# Minibinder mutations against a Bacillota bS18 acetyltransferase

The target was [ribosomal protein bS18]-alanine N-acetyltransferase from Bacillota.

Target sequence: MLVRGIKRDDLDQITEIEKTCFSLPWSRESYERELDNKLAYYQCAEENGVVMGYMGMWRILDECHITNVAVLPQYRKKGVATHLINKMIEICKCSEITQMTLEVRESNIPAINLYKKFGFLEHGKRPRYYQAPIEDAIIMWKRI

Starting minibinder: QRSGSPGQAWLPVYNRAMELWDQAKAEGSERAKRIIARLKVIFAELERIKAASEEVRAFLAAQ

Structure prediction before any mutation:
Amino acid sequence: MLVRGIKRDDLDQITEIEKTCFSLPWSRESYERELDNKLAYYQCAEENGVVMGYMGMWRILDECHITNVAVLPQYRKKGVATHLINKMIEICKCSEITQMTLEVRESNIPAINLYKKFGFLEHGKRPRYYQAPIEDAIIMWKRI
Amino acid sequence: QRSGSPGQAWLPVYNRAMELWDQAKAEGSERAKRIIARLKVIFAELERIKAASEEVRAFLAAQ
Repeated sequence: MLVRGIKRDDLDQITEIEKTCFSLPWSRESYERELDNKLAYYQCAEENGVVMGYMGMWRILDECHITNVAVLPQYRKKGVATHLINKMIEICKCSEITQMTLEVRESNIPAINLYKKFGFLEHGKRPRYYQAPIEDAIIMWKRI
Repeated sequence: QRSGSPGQAWLPVYNRAMELWDQAKAEGSERAKRIIARLKVIFAELERIKAASEEVRAFLAAQ
């Protein structure tokens, strides 16, 4: 399993993962523009040219805001998300980043528990943050 | 794992940047002036991202 920065050539696979994982997926065009986002840092987990999942964050001063984490269903529970999160924490540790934050569906207990293992703590909610279905987000923070 | 898409993350990130701006403005130090200068660049990037998202949405609504 290789974890690396995303490239334009990955966008076909990334957009298919989006359609599989999210009820309101970003378009290909939105991801093409995200490649030009100077705040954005994206990593994918791949094996033999197959993208299994990806993760993105935006850097705001000394904070990284995780924007997206997606793993194809057939690759779940195989450490893909763990490798992606480890890589993002490593990137933050090698910079002037002091904190990381994210939102997660309050019903997504496996993800919440995984983030807790990485030292993220619950700090509040964003009511009705998610759509299809409508659901609150749990806000989590980690100090680096 | 289902963090929101990048478009969903825009508003919380923007609000956080505004909070950091208000904190720096209240501090009023030379360090705070440098933070504000960096936040101006960040706000310009956030506005560009928002405009791109709104442009795509407007196109789809017109179909």

All structures and binding effects came from a computational model, and none were measured.

## 1. Val13 to His

Changing the binder's Val13 to His lowered predicted affinity, so the starting design remained the incumbent. Valine, in helix 1, lay against the target's Trp58, Ile60 and His65. Histidine kept these neighbours and hydrogen-bonded to His65, but binder Gln8 lost its hydrogen bonds to target Tyr129. The larger, polar ring may have nudged the helix out of place.

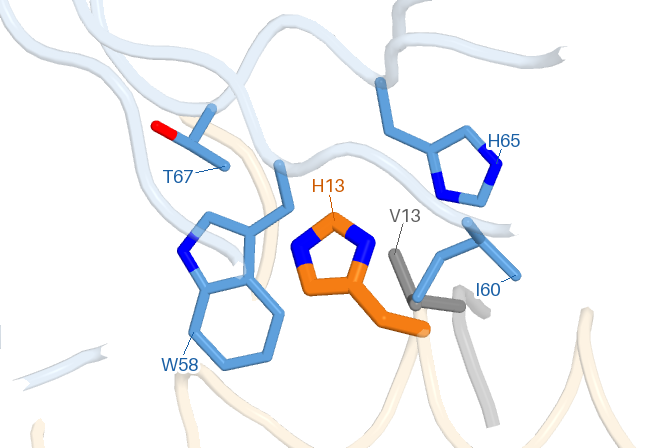
Binder Val13 to His, with the old side chain in gray, the new one in orange, and target Trp58, Ile60, His65 and Thr67 in blue. Each close-up shows one of several predicted models, with close polar atoms joined by dashes; the text goes by what most predictions agree on, which may be fewer bonds.

## 2. Leu46 to Trp

With binder Leu46 mutated to Trp, the modelled interface deteriorated, and the mutant was dropped. Leucine had reached from helix 2 to the target's Leu39 and Trp58. The mutant could not be placed reliably on the target, so crowding by the indole ring was only a possible explanation.

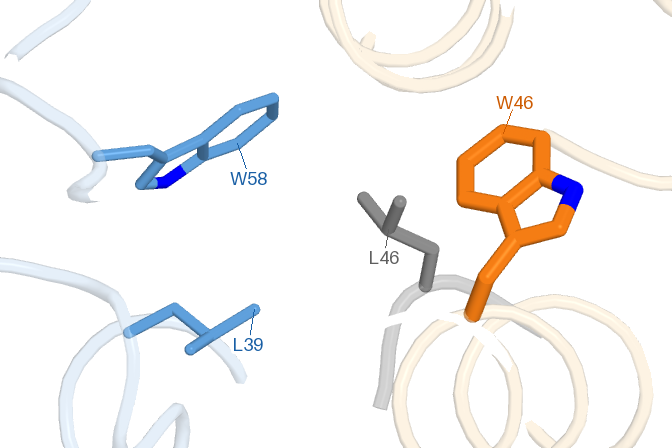
Binder Leu46 to Trp beside target Leu39 and Trp58.

## 3. Ser3 to Tyr

Ser3 to Tyr, in the binder's N-terminal loop, was predicted to boost binding greatly, and this mutant became the incumbent. Serine had hydrogen-bonded to the backbone of target Glu103, whereas tyrosine nestled against target Val69, Ala111 and Tyr115. Burying the ring probably helped, as may new contacts from binder Arg16 to target Ile60 and from binder Glu55 to target Ser30.

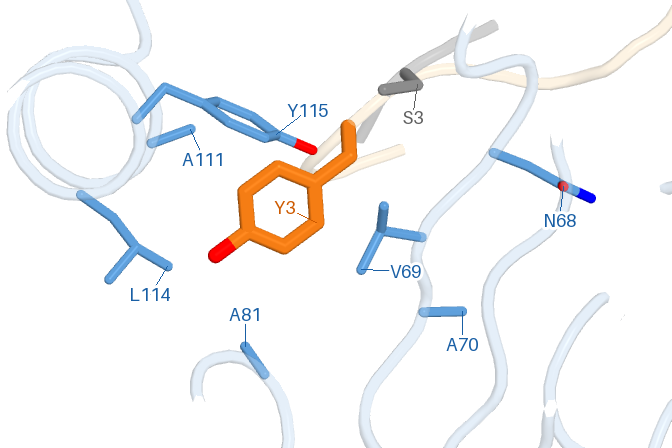
Binder Ser3 to Tyr among target residues including Val69, Ala111 and Tyr115.

## 4. Glu55 to Lys

Computed binding went down sharply when binder Glu55, in helix 3, was changed to Lys, so glutamate stayed. It had touched target Trp26 and hydrogen-bonded to target Ser30 and the Ser27 backbone. Lysine found no lasting partner, and several helix 1 contacts also disappeared. Its inability to accept hydrogen bonds plausibly released an anchor.

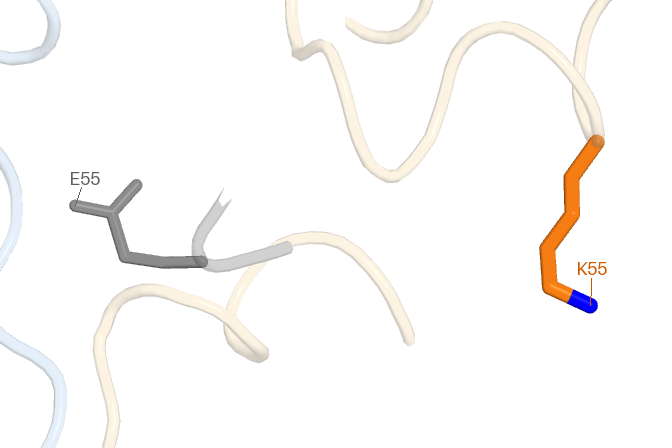
Binder Glu55 to Lys, with the old binder laid onto the new pose and no target residue near enough to draw.

## 5. Arg16 to His

Arg16 to His made the binder far less likely to bind, by the model, and was rejected. This helix 1 arginine formed a salt bridge with target Glu63 and lay along target Ile60, His65 and Trp141. The mutant's placement was uncertain, but a shorter, mostly neutral histidine would be expected to lose the charge pairing.

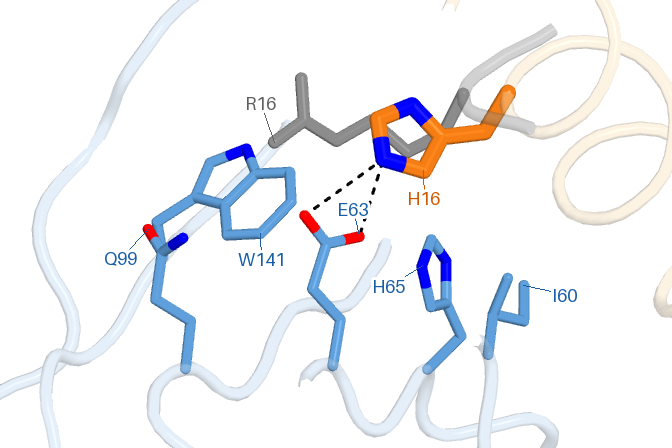
Binder Arg16 to His near target Ile60, Glu63, His65 and Trp141.

## 6. Arg16 to Leu

Predicted affinity was much lower with binder Arg16 mutated to Leu, and the incumbent stood. Again, no dependable binding geometry emerged. Leucine could mimic part of arginine's hydrocarbon stem but could not pair with target Glu63, suggesting that this site needed reach and positive charge as well as packing.

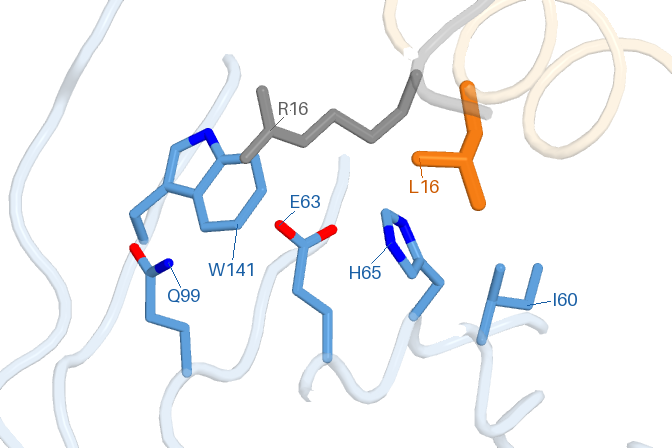
Binder Arg16 to Leu near target Ile60, Glu63, His65 and Trp141.

## 7. Pro12 to Val

The modelled interface improved with binder Pro12 to Val, which was carried forward. Proline had contacted the target's Glu103, Arg126 and Tyr129, and valine kept the latter two. Binder Arg2 gained a backbone hydrogen bond to target Tyr130, though other contacts were lost. The contacts alone did not explain the gain; restoring the backbone NH that proline lacks may have steadied helix 1.

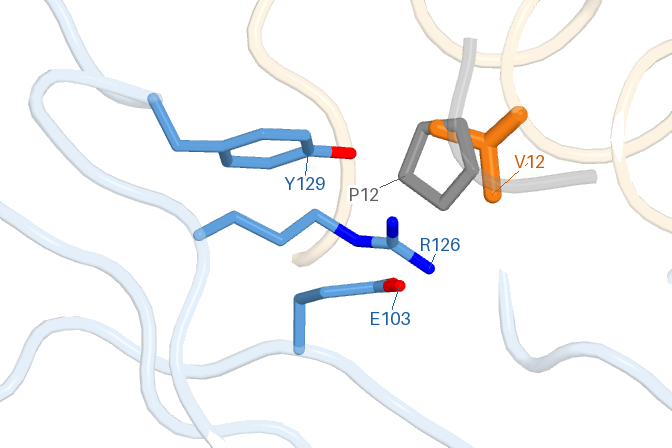
Binder Pro12 to Val with target Glu103, Arg126 and Tyr129.

## 8. Val13 to Trp

Mutating binder Val13 to Trp was predicted to diminish binding severely, so valine was retained. Tryptophan kept the contacts with target Trp58, Ile60 and His65 and added Thr67. On helix 2, however, binder Glu45, Leu46 and Ile49 lost their packing against target Lys38, Leu39 and Asn37, respectively. As with histidine, a larger residue seemed to fit only at the expense of contacts elsewhere.

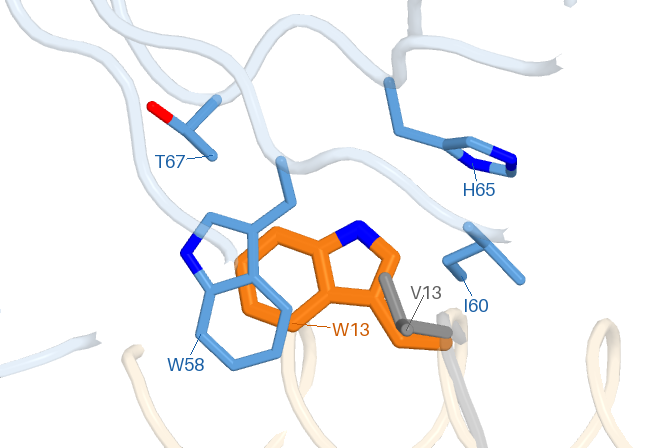
Binder Val13 to Trp against target Trp58, Ile60, His65 and Thr67.

## 9. Gln1 to Trp

Gln1 to Trp, at the binder's N-terminus, left computed binding about the same and was not adopted. Glutamine had touched target Phe22 and made a backbone hydrogen bond to target Tyr130. Tryptophan instead paired its backbone with target Val69 and rested on target Ala81, Asn108, Ala111 and Leu114. The terminus apparently exchanged one arrangement for another of similar value.

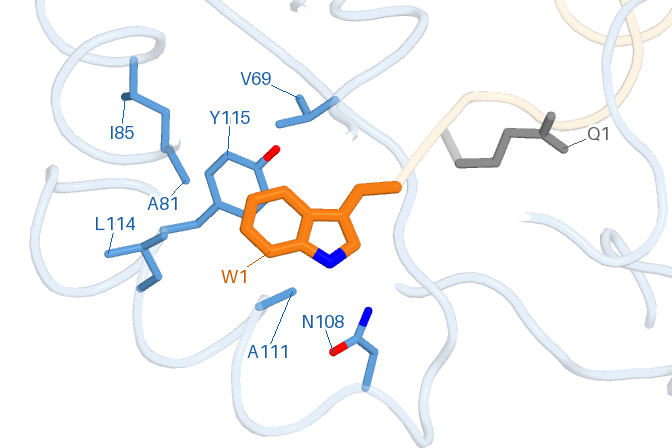
Binder Gln1 to Trp among target residues including Val69, Ala81, Asn108, Ala111 and Leu114.

## 10. Leu20 to Asn

Computed binding went down with binder Leu20 to Asn, leaving the incumbent in place. Both side chains reached from helix 1 to target Leu61, but in the mutant, binder Arg16 no longer touched target Ile60. A polar amide was probably a poorer partner for this hydrophobic surface.

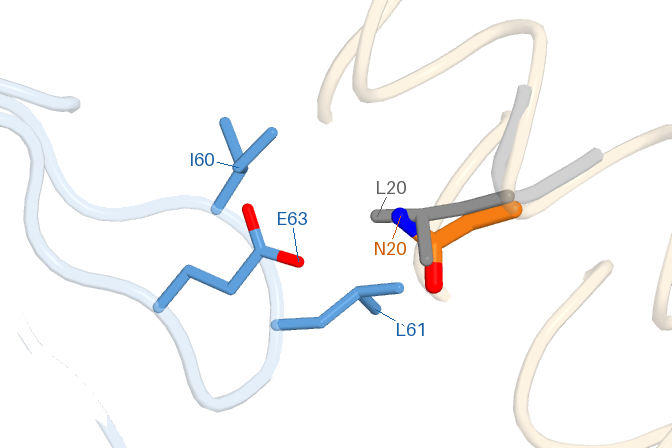
Binder Leu20 to Asn beside target Ile60, Leu61 and Glu63.

## 11. Ala9 to Ile

Predicted affinity was higher after binder Ala9 was changed to Ile, making this mutant the incumbent. Alanine, in helix 1, had touched target Trp26, while isoleucine reached target Trp58 and Thr67. Binder Tyr3 also gained packing against target Ile66, Asn68 and Val69 and lost it against Tyr129. The branched side chain likely filled space that a methyl group had left empty.

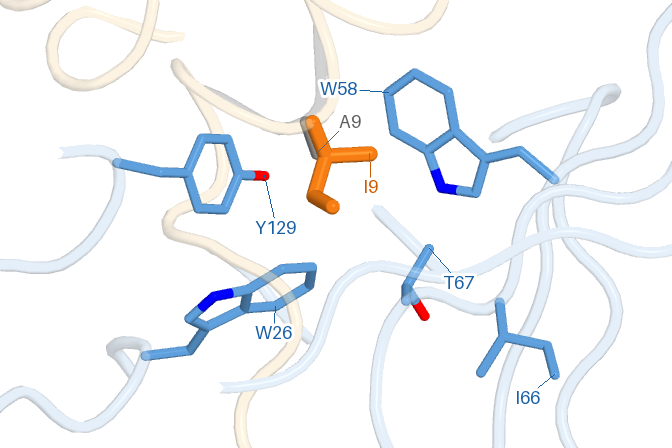
Binder Ala9 to Ile with target residues including Trp26, Trp58 and Thr67.

## 12. Arg38 to Lys

The modelled interface was about as good with binder Arg38 to Lys, and the incumbent kept arginine. Both residues leaned from helix 2 onto target Leu61. Lysine avoided the close approach to the like-charged target Arg59, while binder Tyr3 lost contact with target Ile66. Any relief of repulsion appeared to be small or offset.

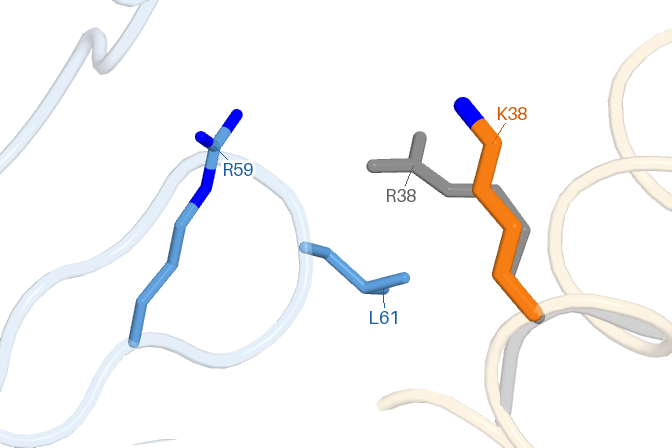
Binder Arg38 to Lys near target Arg59 and Leu61.

## 13. Glu45 to Arg

Glu45 to Arg, in the binder's helix 2, caused the modelled interface to deteriorate badly and was discarded. Arginine still lay against target Lys38 and Leu39 but lacked glutamate's hydrogen bond to the Lys38 backbone. Binder Arg16 also lost its packing against target Glu63. The missing bond and a positive charge beside the target's lysine could both have contributed.

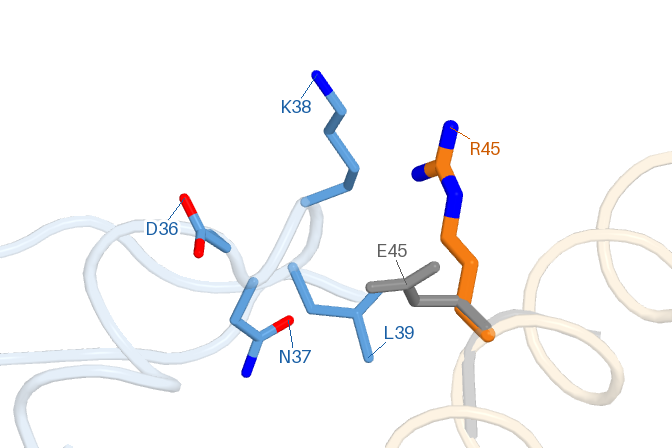
Binder Glu45 to Arg alongside target Asp36, Asn37, Lys38 and Leu39.

## 14. Leu46 to Lys

By the model, the binder was much less likely to bind with Leu46 changed to Lys, so leucine remained. It had rested on target Leu39, whereas the mutant had no trustworthy docked arrangement. Together with the tryptophan result, this suggested a preference for a medium-sized aliphatic residue over either charge or bulk.

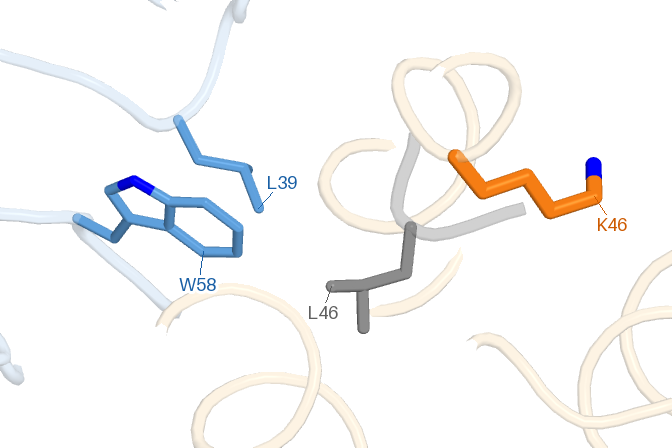
Binder Leu46 to Lys, with the mutant laid onto the earlier design's pose beside target Leu39 and Trp58.

## 15. Gly4 to Val

Predicted affinity hardly moved with Gly4 to Val in the binder's loop, and glycine was kept. Valine preserved the backbone hydrogen bond to target Trp26, added one to target Asn68 and touched target Thr67. Meanwhile, binder Arg2 shifted to target Val69, giving up contacts that included its salt bridge with target Glu18. Gains and losses seemed to cancel.

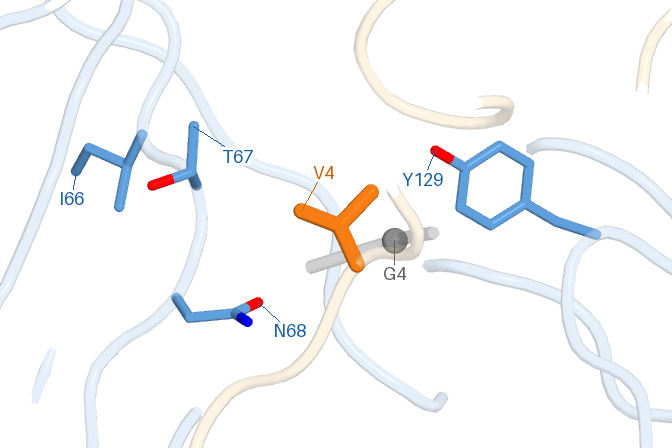
Binder Gly4 to Val near target Ile66, Thr67, Asn68 and Tyr129.

## 16. Tyr3 to Ser

Computed binding went up with binder Tyr3 to Ser, and this reversion became the incumbent. Tyrosine had filled a pocket lined by target residues including Val69, Leu102, Val104 and Tyr115. Serine kept the backbone bonds to target Thr67 and Tyr129 and hydrogen-bonded to the backbones of target Ile66 and Glu103. Binder Gln1 now touched target Val104 and bonded to target Tyr115 and the Glu103 backbone.

The opposite mutation had been strongly favored before the binder acquired Val12 and Ile9, so the preference evidently depended on context. With helix 1 altered, Ser3 and Gln1 may have shared the pocket more effectively than tyrosine filled it alone.

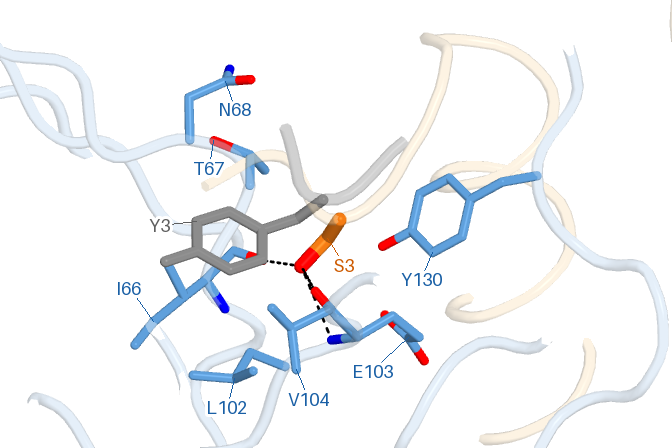
Binder Tyr3 to Ser among target residues including Ile66, Thr67, Glu103 and Val104.

## 17. Glu55 to Thr

Binder Glu55 to Thr made little difference to predicted affinity and was not carried forward. In this incumbent, glutamate hydrogen-bonded to target Ser30 and formed a salt bridge with target Arg33. Threonine only grazed Ser30, while binder Ile49 gained contact with target Leu39. Glutamate's bonds thus looked dispensable here, and lysine's earlier penalty may have owed more to its positive charge or the different background.

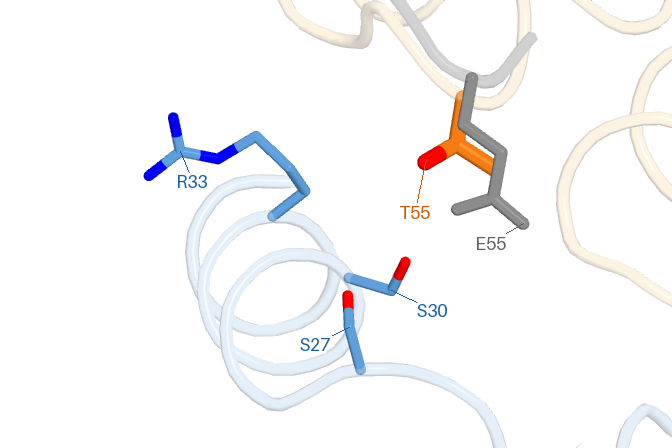
Binder Glu55 to Thr near target Ser27, Ser30 and Arg33.

## The best design and what the target favored

Mutant 16 ranked best overall, with far higher predicted affinity than the start and a confidently modelled interface. Its only net mutations were Ala9 to Ile and Pro12 to Val.

Final sequence: QRSGSPGQIWLVVYNRAMELWDQAKAEGSERAKRIIARLKVIFAELERIKAASEEVRAFLAAQ

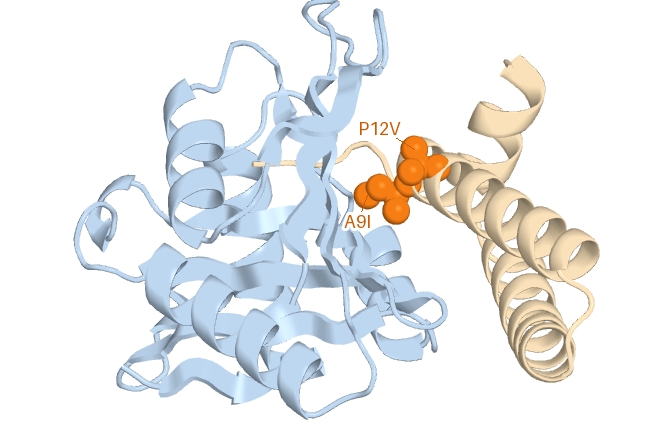
The whole final complex, with the target in pale blue, the binder in pale orange, and the changed binder side chains Ile9 and Val12 as orange spheres.

The predictions favored a closely fitted hydrophobic face on binder helix 1. This meant isoleucine at position 9 against target Trp26, Trp58 and Thr67, valine at 12 against target Arg126 and Tyr129, a compact valine at 13, and leucine at 20 against target Leu61. Binder position 16 did best with arginine, whose length and charge suited target Glu63. On helix 2, the model preferred binder Glu45 bonding to the backbone of target Lys38, and binder Leu46 against target Leu39.

The binder's N-terminal loop was more adaptable. Positions 1 and 4 accepted larger residues without predicted benefit, and the choice at 3 depended on the rest of the design, with serine preferred alongside Ile9 and Val12. Lysine at binder position 38 and threonine at 55 were also tolerated.

The changes to avoid in the binder, by the model, were large rings at 13, histidine or leucine at 16, a polar amide at 20, bulk or positive charge at 46, and charge reversal at 45 or 55.